Q: A tryptophan sits on a helix of this target, with a lysine and an aspartate in a loop close by, and a nanobody is being fitted to the surface around it. The target is an SCP domain-containing protein from the quinoa plant, *Chenopodium quinoa*. Here are the two starting chains.
Target: MSSYAYESRTYSYSPPYHGSPHISPAQPTSDIDLYMKVQNDARNVVGVPPLSWDNRLAAYAQWWANQRPYDCALQHSRGPYGENIFWGSGGSDWSPAFAAQYWVDEKKWYDYNSNSCAYGKDCGHYTQIVWKSSTRVGCAKVVCYNGRGVFITCNYDPPGNYIGSRPY
Starting nanobody: QVQLQESGGGLVQPGGSLRLSCAASGLIFDSDIMSWYRQAPGKERELVATTSPSGIVTQYADSVKGRFTISRDNAKNTVSLQMNSLKPEDTAVYYCNLNVNPLGRKGAYWGQGTQVTVSS

Folding the sequences together gives this model.
């Protein structure tokens, strides 16, 4: 019983974020660099300015990740931000860099000229990462209970992936 | 239905090499994470190596870094593990693992395992 990560292209309304940042402190500096380098390298390749880390987005991501330890479900928070989520099966400490690269790898199936994704594939994680008008990102990771895996989420503000618009 | 078949295990002397292979059939292979895990007698299963769908990013357990190399051939729906400089502590059953999500269907699949024995 396992899943993989992807982000919905449809932005939907959900109740406002009402929680405080989770009890965990800000993520270690090395983790921030692991999230950021892969994503900003992808943005640099297409000539888009880098994302900046945002502690408020990270606190939101941490709050959502902390709702997942019991089921480890690959489920969007449905908040006001763009969102990329990842699940990796138990028995591994899946790294932020791996999750970010997993999302960027969708570039293989994305065709910029037609602004479309190959049939049967998902490209929305990649397009959110390179979304030019998204300027800030915050991410979090939780190791789930009972070997259920690792859940990683990143939130982007302003959100990207507007239907019909090019990422850059 | 996805099916995974490992091969290439066997008995080898310390310092030797083996190449494990895993053939995947069924769902589209190149859209998902492939990994090798191992389980020694009396121990929990542990991740050995994993590769992103494109094969561009790899991740290794600290105990095998520099000695093992994971690779995938998406055209043949295979993933391989080249194991060099084998040590007795590498003795385990090695399992292929595939996460799949074709068209939004989630799943994780395991092979039957192949025994690797490193004996001095």
């Amino acid at each position: 019983m396992s899943s993989y990560a992807y982000e919905s292209r449809t932005y939907s309304y959900s109740p406002p974020y009402h929680g405080s940042p989770h009890i965990s402190p800000a993520q270690p500096t090395s983790d921030i660099d692991l999230y950021m380098k892969v994503q900003n390298d992808a943005r640099n390749v297409v000539g888009v300015p880098p994302l900046s880390w945002d502690n408020r987005l990270a606190a939101y991501a941490q709050w959502w990740a902390n709702q997942r330890p019991y089921d480890c479900a690959l489920q969007h928070s449905r908040g006001p931000y763009g969102e990329n989520i990842f699940w990796g099966s138990g028995g591994s400490d899946w790294s932020p860099a791996f999750a970010a690269q997993y999302w960027v790898d969708e570039k293989k199936w994305y065709d910029y000229n037609s602004n479309s994704c190959a049939y049967g594939k998902d490209c929305g994680h990649y397009t959110q990462i390179v979304w030019k008008s998204s300027t800030r990102v915050g991410c979090a990771k939780v190791v789930c209970y009972n070997g259920r895996g690792v859940f990683i989420t990143c939130n982007y503000d302003p959100p990207g992936n507007y239907i019909g618009s090019r990422p850059y | 239905q996805v099916q995974l078949q490992e091969s290439g295990g066997g008995l080898v002397q310390p310092g030797g090499s083996l190449r494990l292979s895993c053939a995947a059939s069924g769902l589209i292979f190149d859209s998902d994470i492939m990994s090798w895990y191992r389980q020694a007698p009396g121990k929990e299963r542990e991740l050995v190596a994993t590769t992103s769908p494109s094969g561009i990013v790899t991740q290794y357990a600290d105990s095998v870094k520099g000695r093992f190399t994971i690779s995938r051939d998406n055209a043949k729906n295979t993933v391989s593990l080249q194991m060099n400089s084998l040590k007795p502590e590498d003795t385990a059953v090695y399992y292929c693992n595939l996460n799949v999500n074709p068209l939004g269907r989630k799943g994780a699949y395991w092979g039957q395992g192949t025994q690797v024995t490193v004996s001095s």
How should the comparisons be read?

A: That tryptophan is the target's Trp109, and its neighbours are Lys121 and Asp122. Numbers run sequentially along each chain, not by an antibody scheme. Each variant is compared with the reference, meaning the best design so far, and an edit is carried forward only if the variant is predicted to be better. Structures and outcomes here all come from computation; none has been measured at the bench.

Q: Evaluate Lys106Arg, in the binder's CDR3: better binder, worse binder, or equivalent? What does Lys106 touch beforehand?

A: The starting design has no pose that can be trusted, so its contacts can't be read. The prediction is equivalent, and the reference stays as it is. Arg106 has no reliable pose either. Both side chains are long and positively charged, which probably explains why little changes.

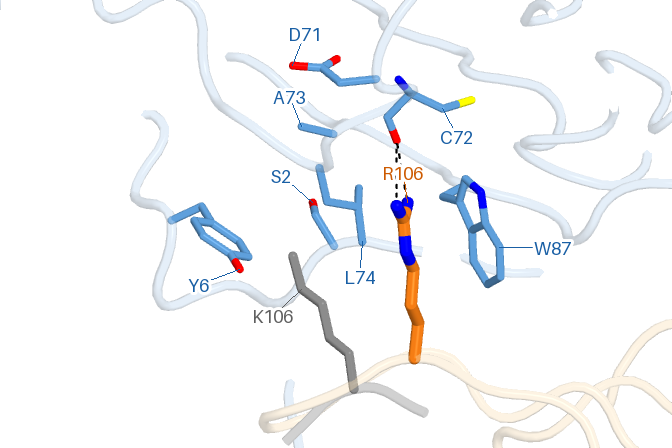
Close-up of Lys106Arg, with the old side chain in gray, the new one in orange and target residues including Cys72, Ala73, Leu74 and Trp87 in blue. Here and below, any dashes link polar atoms that lie close in one sampled model; the text follows the consensus of the predictions, so the two can differ.

Q: Next is Asp30Arg, in CDR1. The old residue's contacts are still unreadable. Which word fits the variant's binding, stronger or weaker?

A: Weaker, by prediction, so Asp30 stays. The new pose is no more reliable than the old, so contacts can't explain the result. What is certain is that a negative charge becomes a positive one, and that reversal may be what hurts.

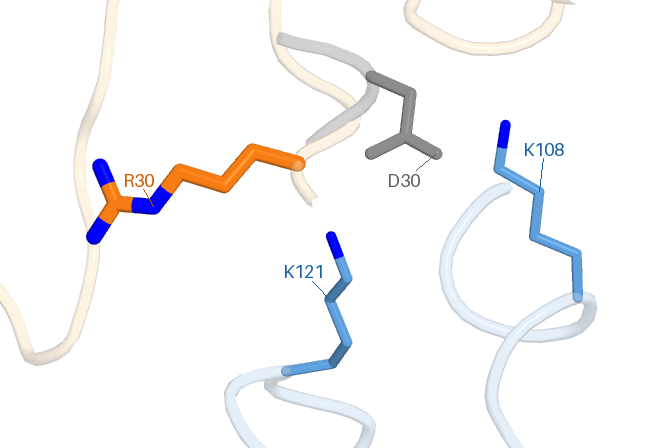
Close-up of Asp30Arg, with the target's Lys108 and Lys121.

Q: Now two edits together: Asp32Lys in CDR1 + Ser52Ala in CDR2, again with no readable contacts beforehand. In which direction do they push binding?

A: Downward, in the model's estimate, and neither is kept. There is still no dependable pose. One edit reverses a charge and the other removes a hydroxyl, but the loss can't be assigned to either.

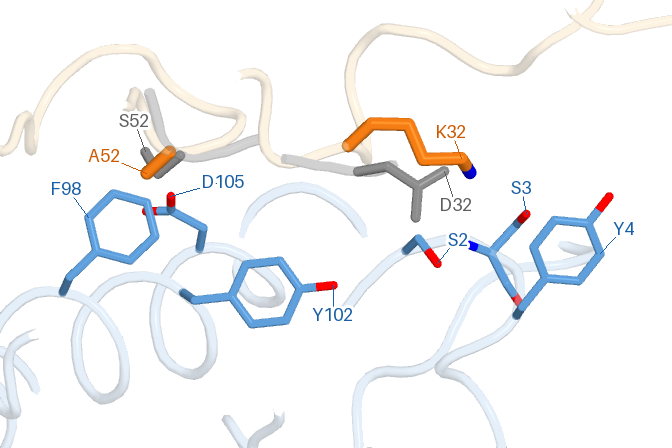
Close-up of Asp32Lys + Ser52Ala, with target residues including Phe98, Tyr102 and Asp105.

Q: Val57Met is a single edit in CDR2, and Val57 has no trusted contacts. Better binder, worse binder, or equivalent?

A: Better, and by a large predicted margin, so Met57 joins the reference. The binder now has a readable pose, in which Met57 packs against the target's Ala97, Phe98 and Gln101 on a helix. Methionine is longer than valine and still nonpolar, so it likely covers more of that surface.

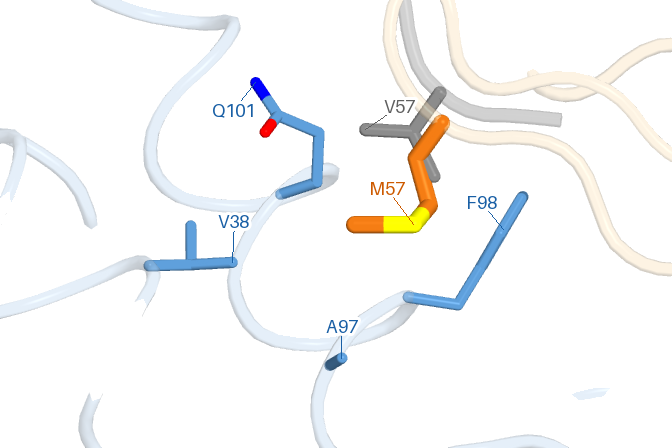
Close-up of Val57Met, with the target's Val38, Ala97, Phe98 and Gln101.

Q: With Met57 in the reference, take Arg105Ser in CDR3. Arg105 makes no lasting contact with the target. Stronger or weaker?

A: Weaker, according to the prediction, and Arg105 stays. Ser105 makes no lasting contact either, while the binder's Asn101 newly packs on the target's Leu74. These contacts don't account for the loss.

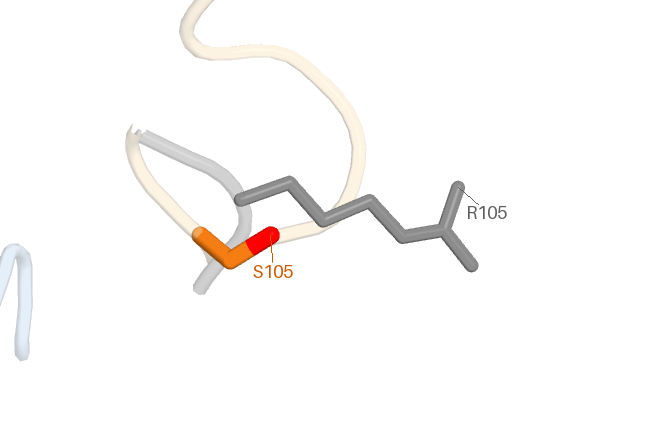
Close-up of Arg105Ser, with no target residue near enough to be drawn.

Q: Consider Ser31Tyr + Met57Leu. In the reference, the binder's Ser31 hydrogen-bonds to the target's Trp109 and Lys121, and Met57 packs on Ala97, Phe98 and Gln101. Which way does binding go?

A: Sharply downward, as predicted, and the reference is unchanged. Neither new residue has a trustworthy pose. Tyrosine is much bulkier than serine and leucine is shorter than methionine, so either could disturb the fit, but the pair can't be separated.

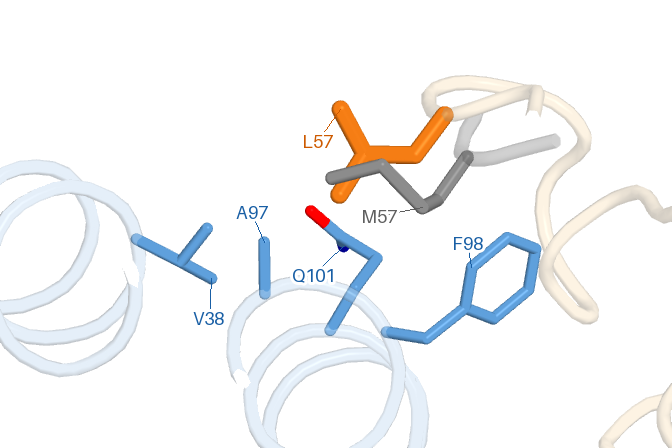
Close-up of the Met57Leu edit, with the target's Val38, Ala97, Phe98 and Gln101.

Q: Ile33Leu, in CDR1, looks conservative. Ile33 packs against the target's Phe86, Trp94, Phe98 and Tyr102. Is the variant a better binder, a worse one, or equivalent?

A: Worse, by a large predicted margin, so Ile33 stays. The confident pose is lost. Leucine has the same number of carbons and is just as nonpolar, but it branches at a different place, so this aromatic pocket may be sensitive to side-chain shape.

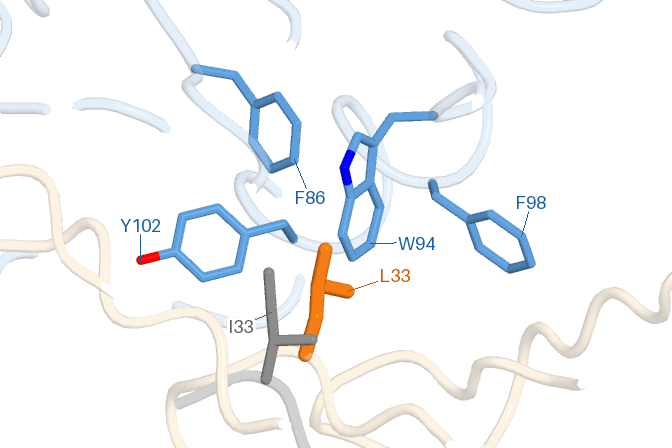
Close-up of Ile33Leu, with the target's Phe86, Trp94, Phe98 and Tyr102.

Q: What about Ile33Val + Met57Ile? The old residues are the same two nonpolar ones, Ile33 among the target's aromatics and Met57 on its helix. Stronger or weaker?

A: Weaker, the model suggests, and neither edit is kept. Val33 still packs on Phe98 and Tyr102 but loses Phe86 and Trp94, and Ile57 loses Ala97. Nearby, the binder's Asp30 gives up a salt bridge with the target's Lys121, and Ser31 loses its hydrogen bonds to Trp109 and Lys121. Two new hydrogen bonds, from Asp30's backbone to Lys108 and from Gln59 to Ser95, evidently don't make up for this. The smaller side chains probably fill the site less well, though the two edits share the blame.

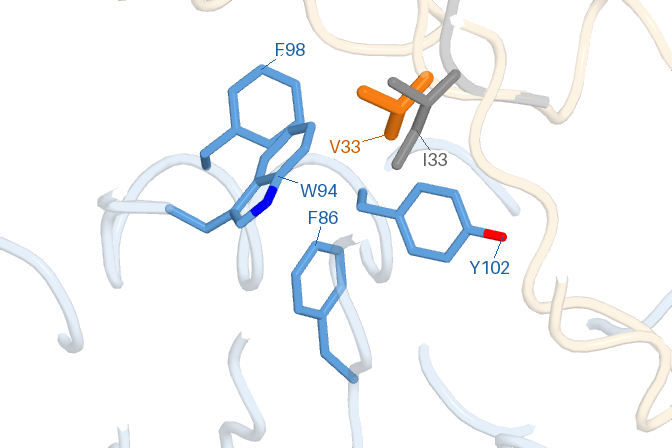
Close-up of Ile33Val, with the target's Phe86, Trp94, Phe98 and Tyr102.

Q: Moving to CDR3, take Pro102Arg + Leu103Tyr. Pro102 only grazes the target's Leu74, and Leu103 has slight contact with Leu74 and Ile85. In which direction does the pair push binding?

A: Upward, by prediction, and both edits are carried forward. Tyr103 hydrogen-bonds to the backbone of the target's Gly120 and packs on Asp122, while Arg102 has only light contact with Tyr102 and Asp122. The binder's Asn101 gains a backbone hydrogen bond to the target's Tyr102, and Lys106 now packs on Cys72 and Ala73. Two larger, polar-tipped side chains probably offer this edge more than the originals did, but the gain belongs to the pair.

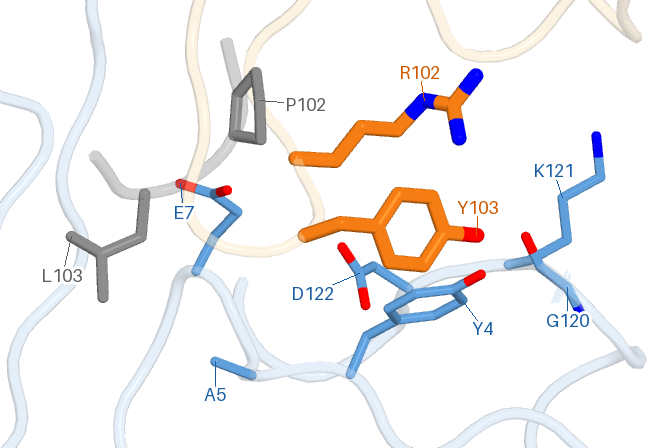
Close-up of Pro102Arg + Leu103Tyr, the old binder laid onto the new pose, with target residues including Gly120, Lys121 and Asp122.

Q: The reference now carries Met57, Arg102 and Tyr103. Try Ser31Phe + Asn101Asp. Ser31 hydrogen-bonds to the target's Trp109 and Lys121. The side chain of Asn101 hydrogen-bonds to the backbone of Trp87, the residue packs on Trp87 and Tyr102, and its own backbone bonds to Tyr102. Better, worse, or equivalent?

A: Much worse, in the prediction, and the reference holds. No confident pose survives for either residue. Phenylalanine can't replace serine's hydrogen bonds, and aspartate brings a negative charge where asparagine is neutral. Either may contribute, and the variant doesn't show which matters more.

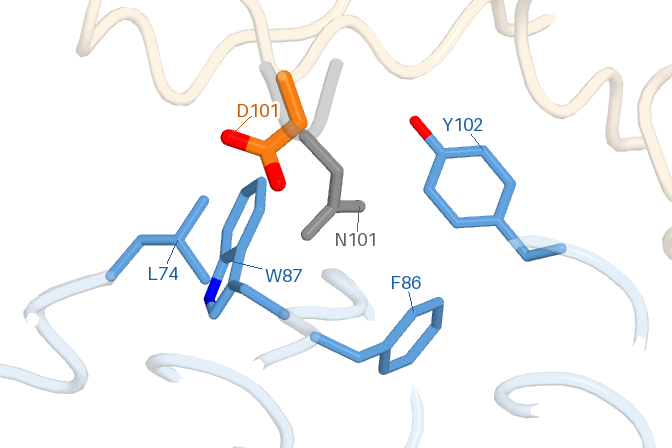
Close-up of the Asn101Asp edit, with the target's Leu74, Phe86, Trp87 and Tyr102.

Q: Tyr103Pro tests one of the recent additions alone. Tyr103 bonds to the backbone of the target's Gly120 and packs on Asp122. Is the variant stronger or weaker?

A: Neither; the two are predicted to be about equal, and Tyr103 stays. Pro103 keeps only faint contact with Leu74 and Asp122, and the binder's Lys106 no longer packs on Cys72. Elsewhere Tyr37 packs on Gly91 and Asn101 on Phe86, which may offset the loss.

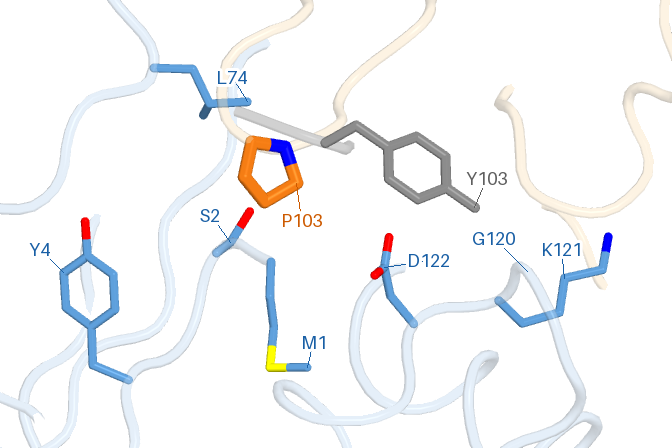
Close-up of Tyr103Pro, with target residues including Leu74, Gly120, Lys121 and Asp122.

Q: Ser31Trp + Ile33Val returns to CDR1. Ser31 still hydrogen-bonds to the target's Trp109 and Lys121, and Ile33 sits against Phe86, Trp94, Phe98 and Tyr102. Which way?

A: Steeply downward, as modelled, and neither edit is adopted. Trp31 does pack on Trp109, Lys121 and Asp122, but serine's hydrogen bonds are gone. Val33 keeps all its predecessor's partners except Phe86. More aromatic surface apparently doesn't repay those losses, and the edits can't be judged separately.

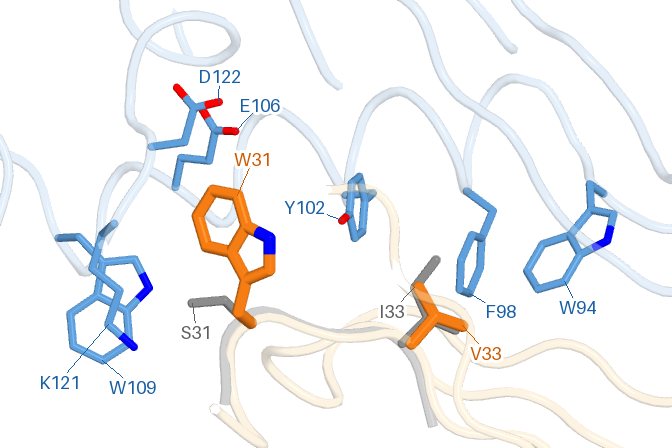
Close-up of Ser31Trp + Ile33Val, with target residues including Trp94, Phe98, Trp109 and Lys121.

Q: Ser52Thr, in CDR2, is a small edit. Ser52 packs on the target's Phe98 and hydrogen-bonds to Asp105. Better binder, worse binder, or equivalent?

A: Better, by prediction, so Thr52 enters the reference. It keeps both contacts and also packs on Gln101, while the binder's Tyr37 gains a hydrogen bond to the backbone of Gly90. Threonine keeps the hydroxyl and adds a methyl group, which likely supplies the extra packing.

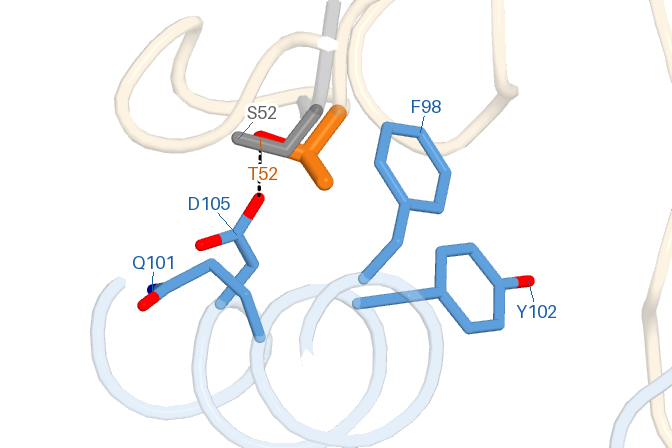
Close-up of Ser52Thr, with the target's Phe98, Gln101, Tyr102 and Asp105.

Q: Now Ile56Leu + Arg105Ser. Ile56 packs on the target's Gln101, and Arg105 makes only marginal contact with Leu74. Stronger or weaker?

A: Neither, on the model's reading; binding is about equal and the reference stands. Leu56 still packs on Gln101, and Ser105 still lies at the margin near Leu74. Unchanged contacts fit an unchanged result.

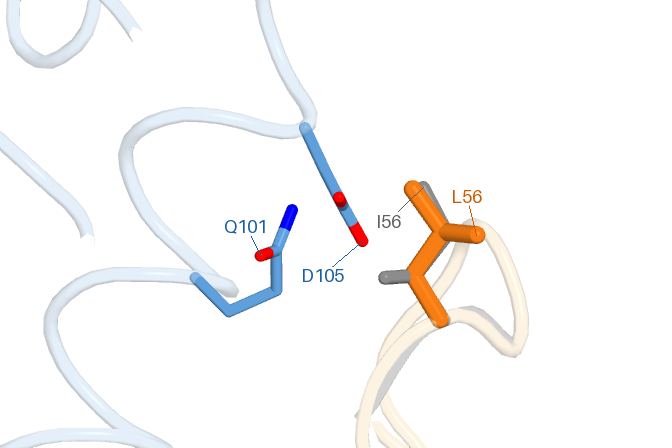
Close-up of the Ile56Leu edit, with the target's Gln101 and Asp105.

Q: Asn99Leu + Gly104Asp are both in CDR3. Asn99 hydrogen-bonds to Ser89 and to the backbones of Trp87 and Ser89 in the target, and packs on Trp87. Gly104 scarcely meets Leu74. In which direction do they push binding?

A: Nowhere, by prediction; it stays put, and so does the reference. Leu99 packs on Trp87, Gly88 and Trp94, and Asp104 has no lasting contact. The binder's Tyr37 picks up a hydrogen bond to Ser89, while Lys106 loses Cys72. Nonpolar packing may be standing in for the lost polar contacts.

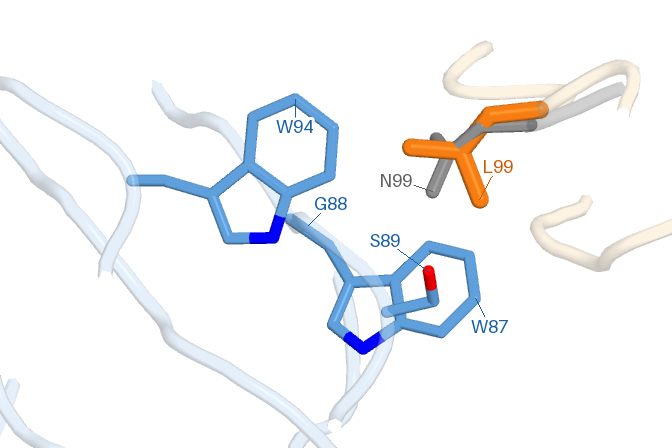
Close-up of the Asn99Leu edit, with the target's Trp87, Gly88, Ser89 and Trp94.

Q: Finally, Ser35Asn + Thr52Asp. Ser35 lightly touches the target's Trp94. Thr52 packs on Phe98 and Gln101 and hydrogen-bonds to Asp105. Better, worse, or equivalent?

A: Far worse, the model predicts, and neither edit is kept. The confident pose disappears. Asp52 would put a negative charge near the target's own Asp105, so repulsion is a plausible cause, though Asn35 may also contribute.

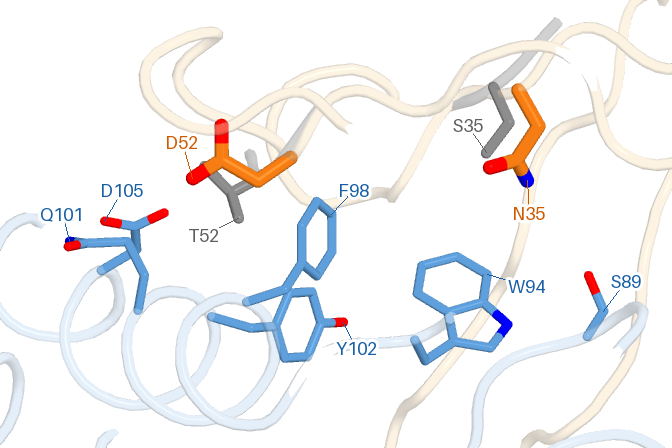
Close-up of Ser35Asn + Thr52Asp, with target residues including Trp94, Phe98, Gln101 and Asp105.

Q: Which design is the overall best?

A: It is the reference with Ser52Thr, Val57Met, Pro102Arg and Leu103Tyr, predicted to be far better than the starting nanobody.
Final nanobody: QVQLQESGGGLVQPGGSLRLSCAASGLIFDSDIMSWYRQAPGKERELVATTTPSGIMTQYADSVKGRFTISRDNAKNTVSLQMNSLKPEDTAVYYCNLNVNRYGRKGAYWGQGTQVTVSS

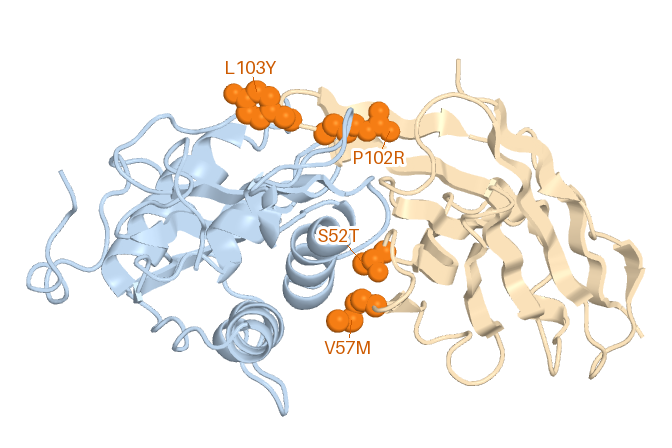
The whole final complex, target in pale blue and binder in pale orange, with the side chains that differ from the start as orange spheres.

Q: So what does this target want from a binder?

A: The predictions favor a nonpolar core with polar contacts around it. At the core, binder position 33 wants isoleucine: leucine alone costs a great deal, and valine appears only in losing pairs. Position 57 wants a long, nonpolar side chain for the helix at Ala97, Phe98 and Gln101. Methionine serves well there, while leucine and isoleucine lose in company with other edits.

Around the core, position 52 favors a small hydroxyl residue, threonine over serine, facing Asp105; an acid there looks risky. Position 30 favors aspartate, which pairs with Lys121, over arginine. Position 31 seems to favor serine, since tyrosine, phenylalanine and tryptophan all fall far behind, though never as lone edits. In CDR3, neutral asparagine at 101 holds the backbone of Trp87, and aspartate there is doubtful. Position 99 appears to accept either polar or nonpolar contact. Arginine at 102 and tyrosine at 103 help as a pair, yet proline at 103 does about as well as tyrosine.

What to avoid, then, is a negative charge beside Asp105, a positive one beside Lys121, bulky aromatics at 31, and any reshaping of the side chain at 33.